# Mutating a minibinder against cystatin B

Cystatin B, a small inhibitor of cysteine proteases, posed a problem of mixed chemistry at this site. Nonpolar loop residues lay alongside tyrosines, an asparagine and an arginine, so a binder had to cover greasy surface while accommodating groups that normally hydrogen-bond to water.

The target sequence was: MPMCGGLTDVKQADEEVQKICDAMKPHAEQKTGRNFEVFTAKNYKTQVVAGTNYFIKVHVGGDECVHLRVYKKLPCYGGELELSSVQHPKSHDDSIEYF

The starting binder, a 79-residue helical protein, was: SGQRRREMRMVLAAVRRAVREGEMVIRYGSAKDVRTRIRATRDNMEDIRATPFPPGFSRRLLRMFQRLLDRLERRLAQL

Predicted complex (target, then binder):
């Protein structure tokens, strides 16, 4: 049985996840002290309990990625996004793990 | 509203699933798996506290996770 901290299997990013990343980009730049010319969501995992925690691999140029943790509140309680954490630097080959 | 009630039912189902998965981690997980589940359980409890659920509902969910957390911590001490 998979014991991955309750994370789903990896999913390929879509327009919805890219919109989440675009909204979080200024916050990620603030937390890392970087300006990202490229900020393309590649894939992600989720954990759904009281809202959704997204764990997203974002390509930022070359072989470099960052991993974002983003909390999306339940729709009936506003659906707001919060950037919880950023892991950097990461590579394309680094798997998404709970952080 | 009807949407709020549906979402609360979904949350309860998700908490019950998380507890079942946590029990499997207690039985079969490594120390790393247990440490990760402790972090995830604490995070989930904070998300519940930050959500304006009816107080009885919040207390129910938090009690379920607190019991799991206590068991996970005991298991970690054994490993």
């Amino acid at each position: 049985m998979p014991m991955c901290g309750g994370l789903t299997d990896v999913k390929q990013a879509d327009e919805e996840v890219q919109k989440i990343c675009d909204a979080m980009k200024p916050h990620a730049e603030q937390k890392t002290g970087r300006n990202f010319e490229v900020f393309t969501a590649k894939n992600y995992k989720t954990q759904v309990v009281a809202g959704t925690n997204y764990f997203i691999k974002v390509h930022v140029g070359g072989d470099e990625c960052v991993h974002l943790r983003v909390y999306k509140k339940l729709p009936c309680y506003g659906g707001e996004l919060e950037l919880s954490s950023v892991q950097h630097p990461k590579s394309h080959d680094d798997s998404i793990e709970y952080f | 509203s009807g949407q709020r009630r549906r979402e609360m039912r979904m949350v309860l189902a998700a908490v019950r699933r998380a507890v079942r998965e946590g029990e499997m981690v207690i039985r079969y997980g490594s120390a790393k798996d247990v440490r990760t589940r402790i972090r995830a359980t604490r995070d989930n409890m904070e998300d519940i506290r930050a959500t304006p659920f009816p107080p009885g509902f919040s207390r129910r969910l938090l009690r379920m996770f607190q019991r799991l957390l206590d068991r996970l911590e005991r298991r970690l001490a054994q490993l």

All structures and binding outcomes here were predicted by computer, and none was measured.

In the starting model, the binder's first helix placed Val11 against the target's Val49, Ala50 and Leu74, and Glu7 against its Pro75 and Cys76. The second helix ran past the target's Tyr98, Arg69, Asn53 and Tyr71, and the following loop rested on target Tyr77. Each mutant was built from the best design so far, initially this starting binder, and compared with it.

## A40Y and T51V

The binder bearing A40Y and T51V was predicted to engage the target far less tightly than the starting design. Binder Ala40, in the second helix, had rested against target Tyr98, and Thr51, in the loop, against target Tyr77. The mutant could not be placed reliably on the target. A tyrosine may have been too bulky for the alanine's space, but the paired mutations could not be judged separately.

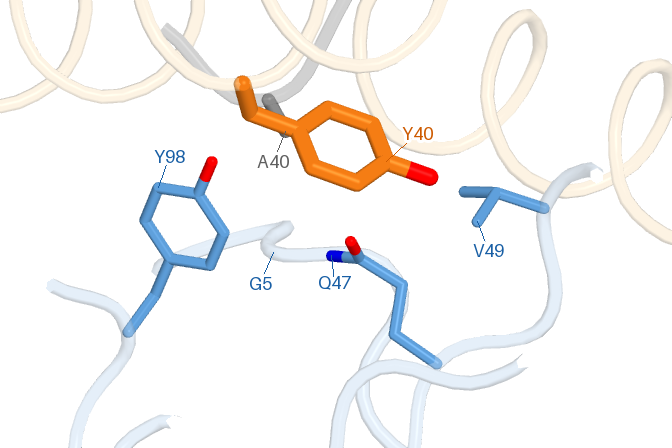
A40Y is shown near target Gly5, Gln47, Val49 and Tyr98, with the old side chain gray, the new one orange and target residues blue. These views use one predicted model apiece and draw its polar contacts as dashes; the discussion ignores those that don't recur across predictions.

## A40L

Predicted engagement by the A40L mutant waned sharply, and again no trustworthy arrangement emerged. This time position 40 changed alone. Leucine is nonpolar and suits a helix, so size was the likelier difficulty: alanine probably let the helix lie close to target Tyr98.

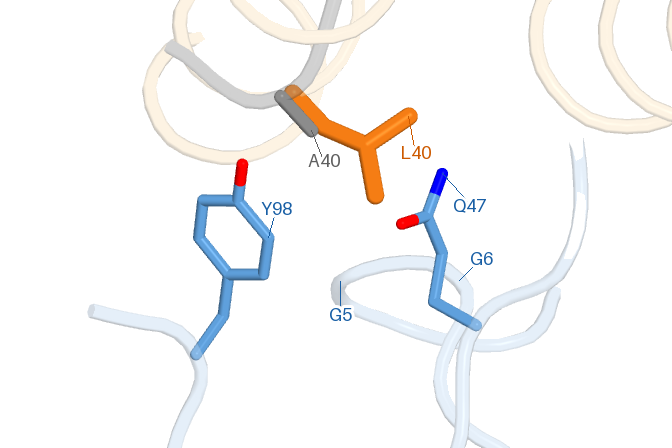
A40L is shown with target Gly5, Gly6, Gln47 and Tyr98.

## R4E and A14M

With R4E and A14M, the modelled complex weakened greatly. Both sites lay in the binder's first helix, where Arg4 had grazed target Cys76 and Tyr77, and Ala14 had brushed target Val48 and Val49. Without a dependable structure, the effect of reversing a charge could not be separated from that of enlarging an alanine.

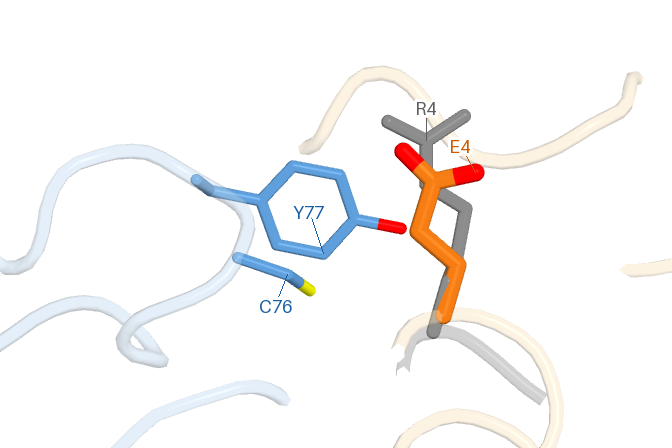
R4E is shown beside target Cys76 and Tyr77.

## D47L

D47L, compared with the best design so far, was predicted to roughly preserve affinity. Binder Asp47, in the second helix, had hydrogen-bonded to target Asn53 and leaned on target Tyr71. Leucine kept only the tyrosine contact. Perhaps the lower cost of burying an uncharged side chain offset the missing bond. The starting design stayed in place.

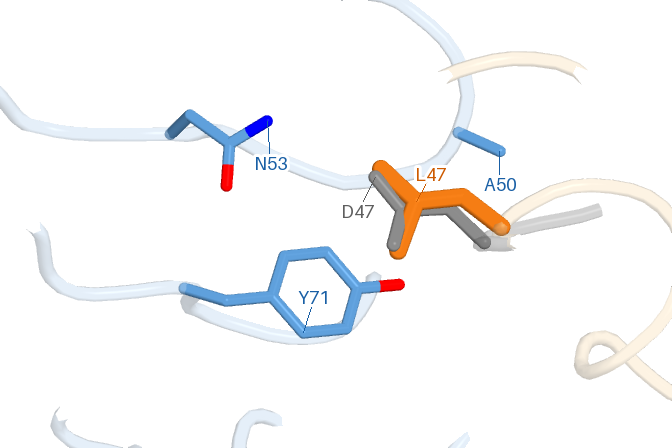
D47L is shown with target Ala50, Asn53 and Tyr71.

## R39E

The binder bearing R39E was predicted to engage the target much less tightly than the best design so far. Arg39, in the second helix, had only skimmed target Tyr98, yet the glutamate mutant had no reliable placement. So light a contact did not explain the loss, although an extra negative charge one turn from binder Asp43 may have been unfavorable.

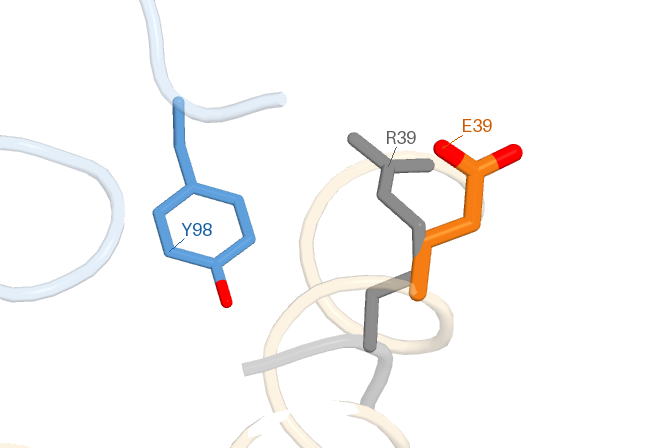
R39E is shown next to target Tyr98.

## E7R

Computed engagement by the E7R mutant fell steeply, leaving its position on the target uncertain. Binder Glu7 had lain against target Pro75 and Cys76 and hydrogen-bonded to the Cys76 backbone. A carboxylate accepts hydrogen bonds whereas arginine's side chain donates them, so the replacement probably could not serve the same backbone group.

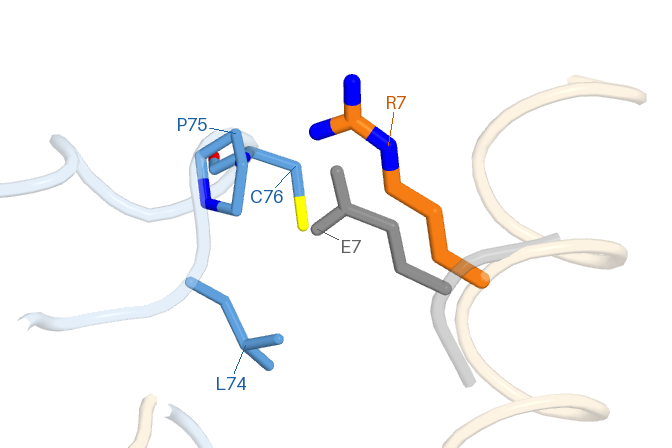
E7R, laid onto the earlier design's pose, is shown with target Leu74, Pro75 and Cys76.

## R39K

Owing to R39K, the modelled complex strengthened. Where the binder's arginine had hardly reached target Tyr98, lysine settled against it. The new side chain also sat near target Arg69, an apparently tolerable meeting of like charges. Unlike glutamate, lysine retained the positive charge and offered a long, slender chain to the ring, which may have explained the gain. This mutant became the best design so far.

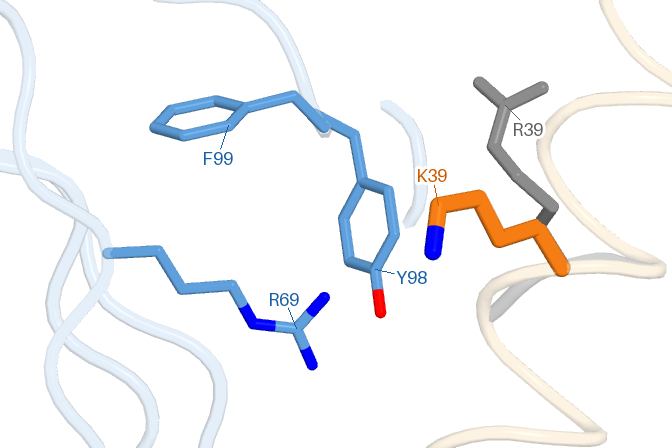
R39K is shown with target Arg69, Tyr98 and Phe99.

## R37Y

R37Y was predicted to reduce affinity relative to the best design so far. Arg37, in the binder's second helix, had made glancing contact with target Gly5 and Gly6, and tyrosine pressed more fully on Gly5. The added contact brought no net benefit, and the contacts did not reveal why.

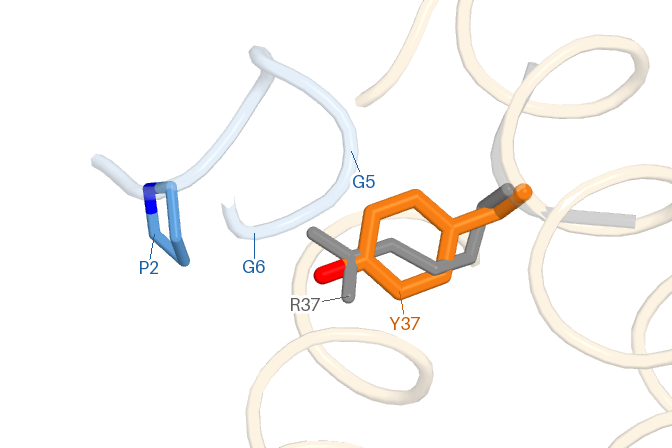
R37Y is shown near target Pro2, Gly5 and Gly6.

## I48L and P52R

The binder bearing I48L and P52R was expected to hold the target far less tightly than the best design so far. Ile48, in the second helix, had just brushed target Ala50. Pro52, in the loop, had rested on target Tyr77 and hydrogen-bonded to it through the binder's backbone. No convincing complex emerged. Losing proline's rigidity could have loosened the loop, though the leucine might also have contributed.

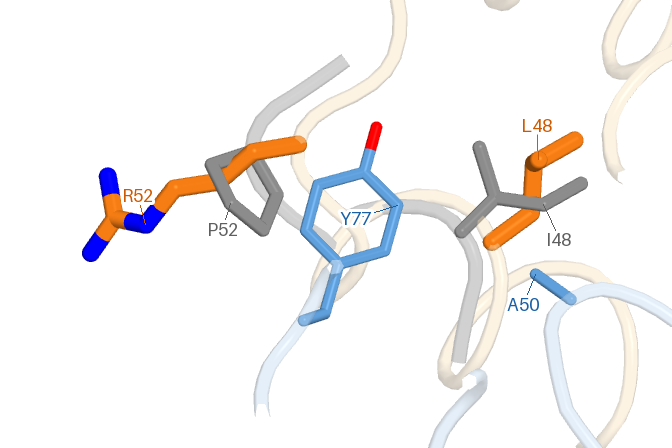
P52R and I48L are shown with target Ala50 and Tyr77.

## R4E and D33Q

Predicted engagement by the mutant carrying R4E and D33Q intensified. Binder Glu4 lay against target Tyr77 and hydrogen-bonded to it, where arginine had made only passing contact. Position 33, in the second helix, had no lasting target contact as either residue. The tyrosine bond was a plausible source of the gain, but neither mutation was tested alone. The result also cast suspicion on A14M in the earlier pairing, although that binder had lacked Lys39. Both new mutations were carried forward.

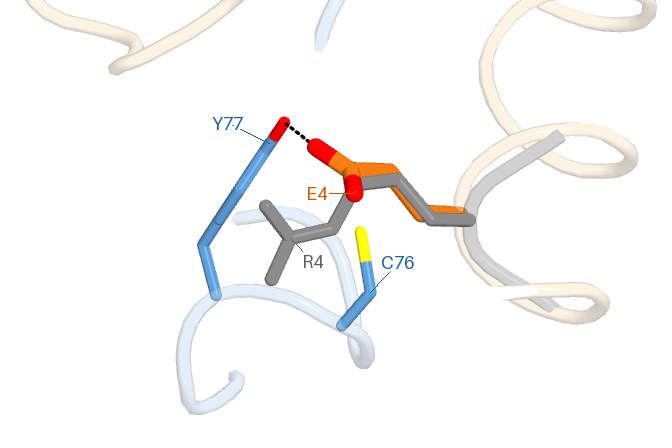
R4E is shown with target Cys76 and Tyr77.

## D47Q

Owing to D47Q, the computed complex grew stronger. Binder Gln47 kept the aspartate's hydrogen bond to target Asn53 and its contact with target Tyr71, so the partners alone did not explain the improvement. Leucine had removed both the charge and the bond, whereas glutamine removed only the charge, possibly making burial cheaper. D47Q joined the best design so far.

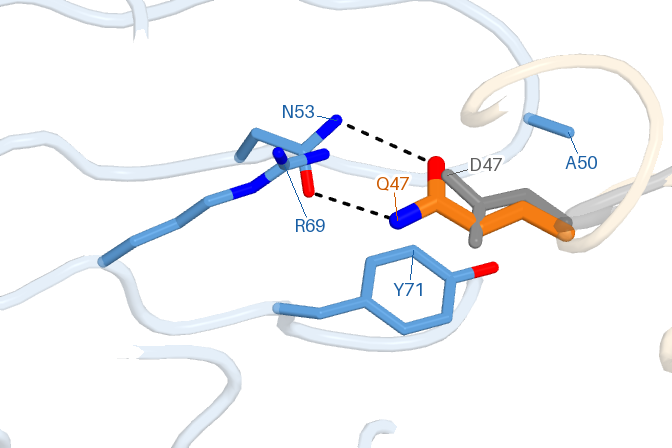
D47Q is shown with target Ala50, Asn53, Arg69 and Tyr71.

## V11S and D43I

V11S with D43I was predicted to reduce affinity greatly. Binder Ser11 hydrogen-bonded to the backbone of target Val49 but gave up valine's packing against Val49, Ala50 and Leu74. In the second helix, Ile43 touched target Tyr98 but lacked aspartate's hydrogen bond to it and its salt bridge with target Arg69. The binder shifted, and its Lys39 left Tyr98. Either exchange, polar for greasy or the reverse, could have been costly.

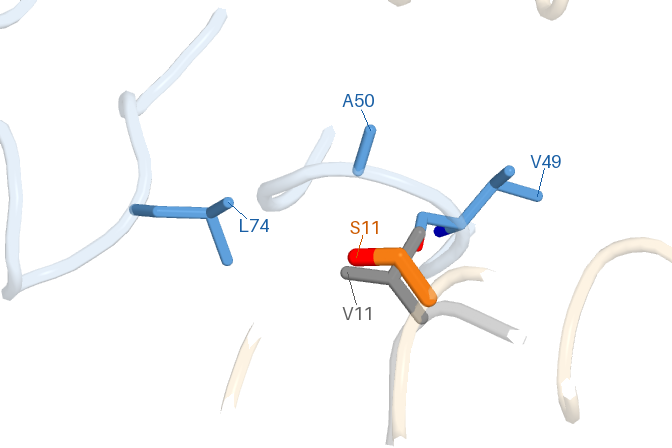
V11S is shown with target Val49, Ala50 and Leu74.

## Q47K

The binder bearing Q47K was predicted to engage the target far less tightly than the best design so far. Lysine stayed on target Tyr71 and formed a salt bridge with target Glu82, but lost the hydrogen bond to Asn53. Elsewhere, binder Asp43 stopped packing against target Arg69, while binder Arg37 gained contact with target Gly5. A positive charge near Arg69 may have cost more than the salt bridge returned.

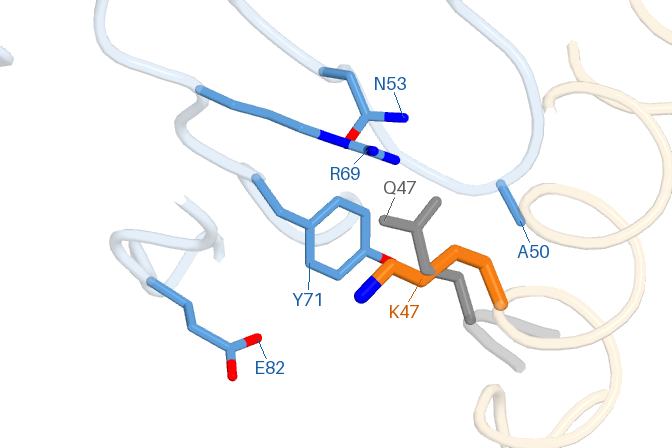
Q47K is shown with target Ala50, Asn53, Arg69, Tyr71 and Glu82.

## Q47M

Predicted engagement by the Q47M mutant waned. Methionine touched target Asn53 and Tyr71 without making glutamine's hydrogen bond, and binder Glu4 lost contact with target Cys76. Taken together, the mutants at position 47 suggested that a neutral side chain able to hydrogen-bond suited it best.

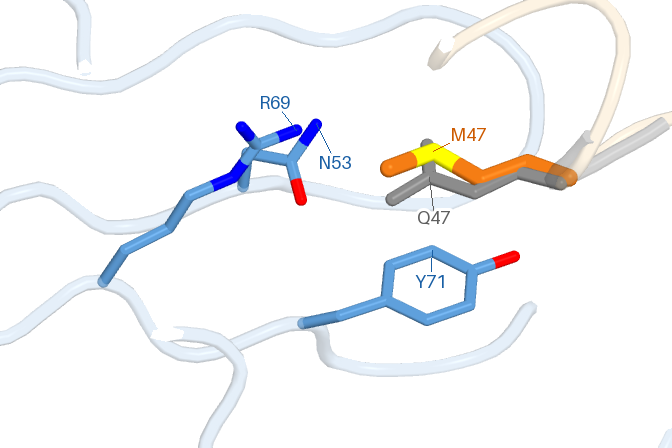
Q47M is shown with target Asn53, Arg69 and Tyr71.

## E7F

Owing to E7F, the modelled complex weakened considerably. Phenylalanine still covered target Pro75 and Cys76 but could not hydrogen-bond to the backbone. Neighboring contacts went too: binder Gln3 no longer packed against Cys76, nor Glu4 against Cys76 and Tyr77. As with E7R, the result suggested that glutamate's bond anchored this end of the helix.

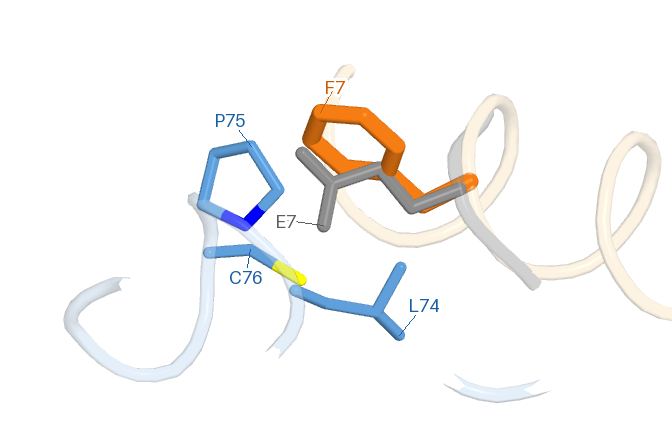
E7F is shown with target Leu74, Pro75 and Cys76.

## V11W and N44D

V11W with N44D, compared with the best design so far, was predicted to cut affinity severely, and no credible binding arrangement was found. Binder Val11 and Asn44, from the first and second helices, had both touched target Val49. Tryptophan may have overfilled the space, or aspartate may have put a charge against nonpolar surface.

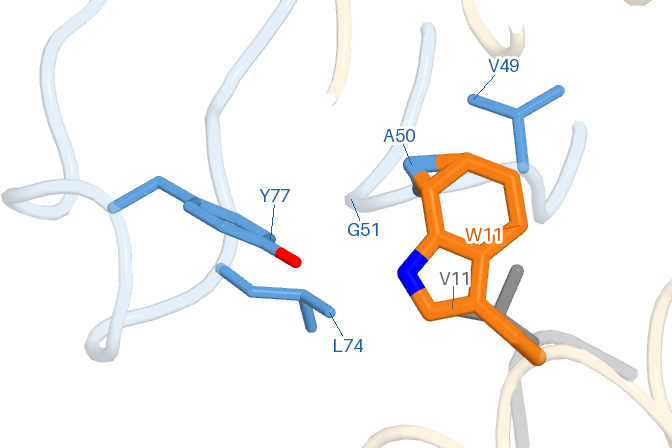
V11W is shown with target Val49, Ala50, Gly51, Leu74 and Tyr77.

## V15F and T36R

The binder bearing V15F and T36R was expected to engage the target much less tightly than the best design so far. In the first helix, Phe15 covered target Val49 and Ala50, where valine had only grazed Val49. In the second, Arg36 kept threonine's contact with target Tyr98 and added a salt bridge to target Glu97.

Binder Ala14, Arg37 and Gln47 also gained contacts, but packing was lost between binder Gln3, Glu4 and Asp43 and target Cys76, Tyr77 and Arg69, respectively. One or both larger side chains may have nudged the helices out of their better fit.

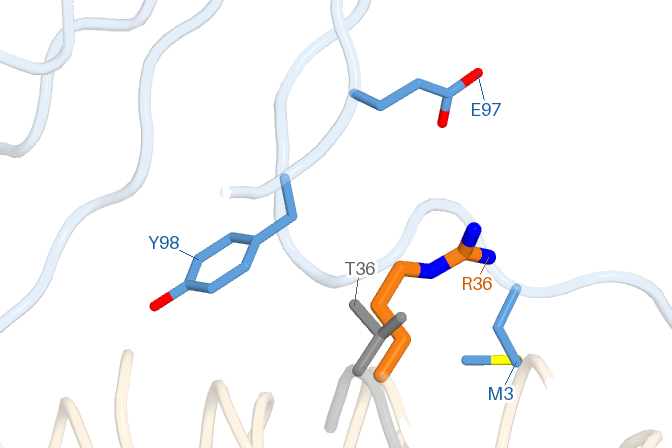
T36R is shown with target Met3, Glu97 and Tyr98.

## V11P and F53L

Computed engagement by the mutant carrying V11P and F53L dropped sharply, with no reliable structure to inspect. Binder Val11 and the loop residue Phe53 had shared target Ala50 and Leu74, with Phe53 also reaching Tyr77. Proline could have distorted the first helix, and leucine could have left part of the patch uncovered; their effects were not separable.

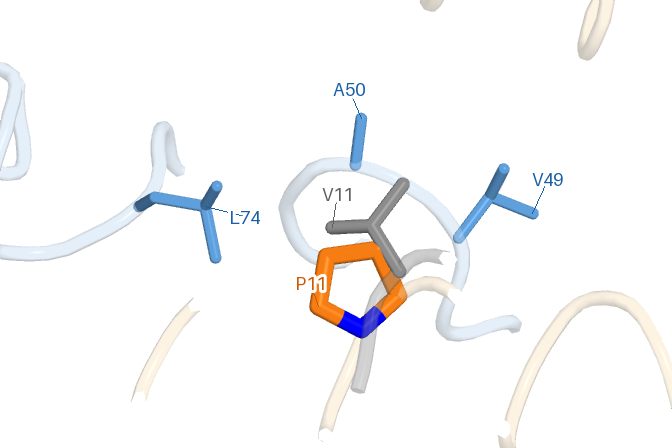
V11P is shown with target Val49, Ala50 and Leu74.

## What the predictions favor at this site

The best design overall carried R4E, D33Q, R39K and D47Q. It was predicted to bind far better than the starting design, and its interface was modelled with confidence.

Its sequence was: SGQERREMRMVLAAVRRAVREGEMVIRYGSAKQVRTRIKATRDNMEQIRATPFPPGFSRRLLRMFQRLLDRLERRLAQL

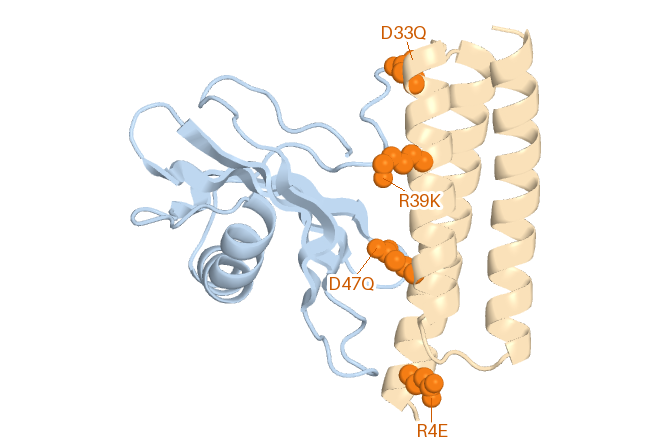
The final complex is shown with the target pale blue, the binder pale orange and side chains that differ from the start as orange spheres.

The predictions favored a close nonpolar fit around the target's Val49, Ala50 and Leu74, supplied by binder Val11, Ala14, Phe53 and Phe65, with neutral Asn44 alongside. Mutations here came only in pairs, so individual requirements remained uncertain.

At the target's Pro75 to Tyr77 loop, they favored hydrogen-bond acceptors: binder Glu7 for the Cys76 backbone and, more tentatively, Glu4 for Tyr77, which binder Thr51 and Pro52 also covered. Along the binder's second helix, they favored a small Ala40 and a slender Lys39 against target Tyr98, and a neutral, polar Gln47 for target Asn53 and Tyr71. Binder Asp43, bridging target Arg69 and Tyr98, appeared worth keeping, though it was never changed alone.

The predictions argued against bulk at binder position 40, glutamate at 39, tyrosine at 37, lysine or methionine in place of Gln47, and giving up the hydrogen bond at 7. New salt bridges and extra packing did not raise predicted affinity when they came at the expense of established contacts.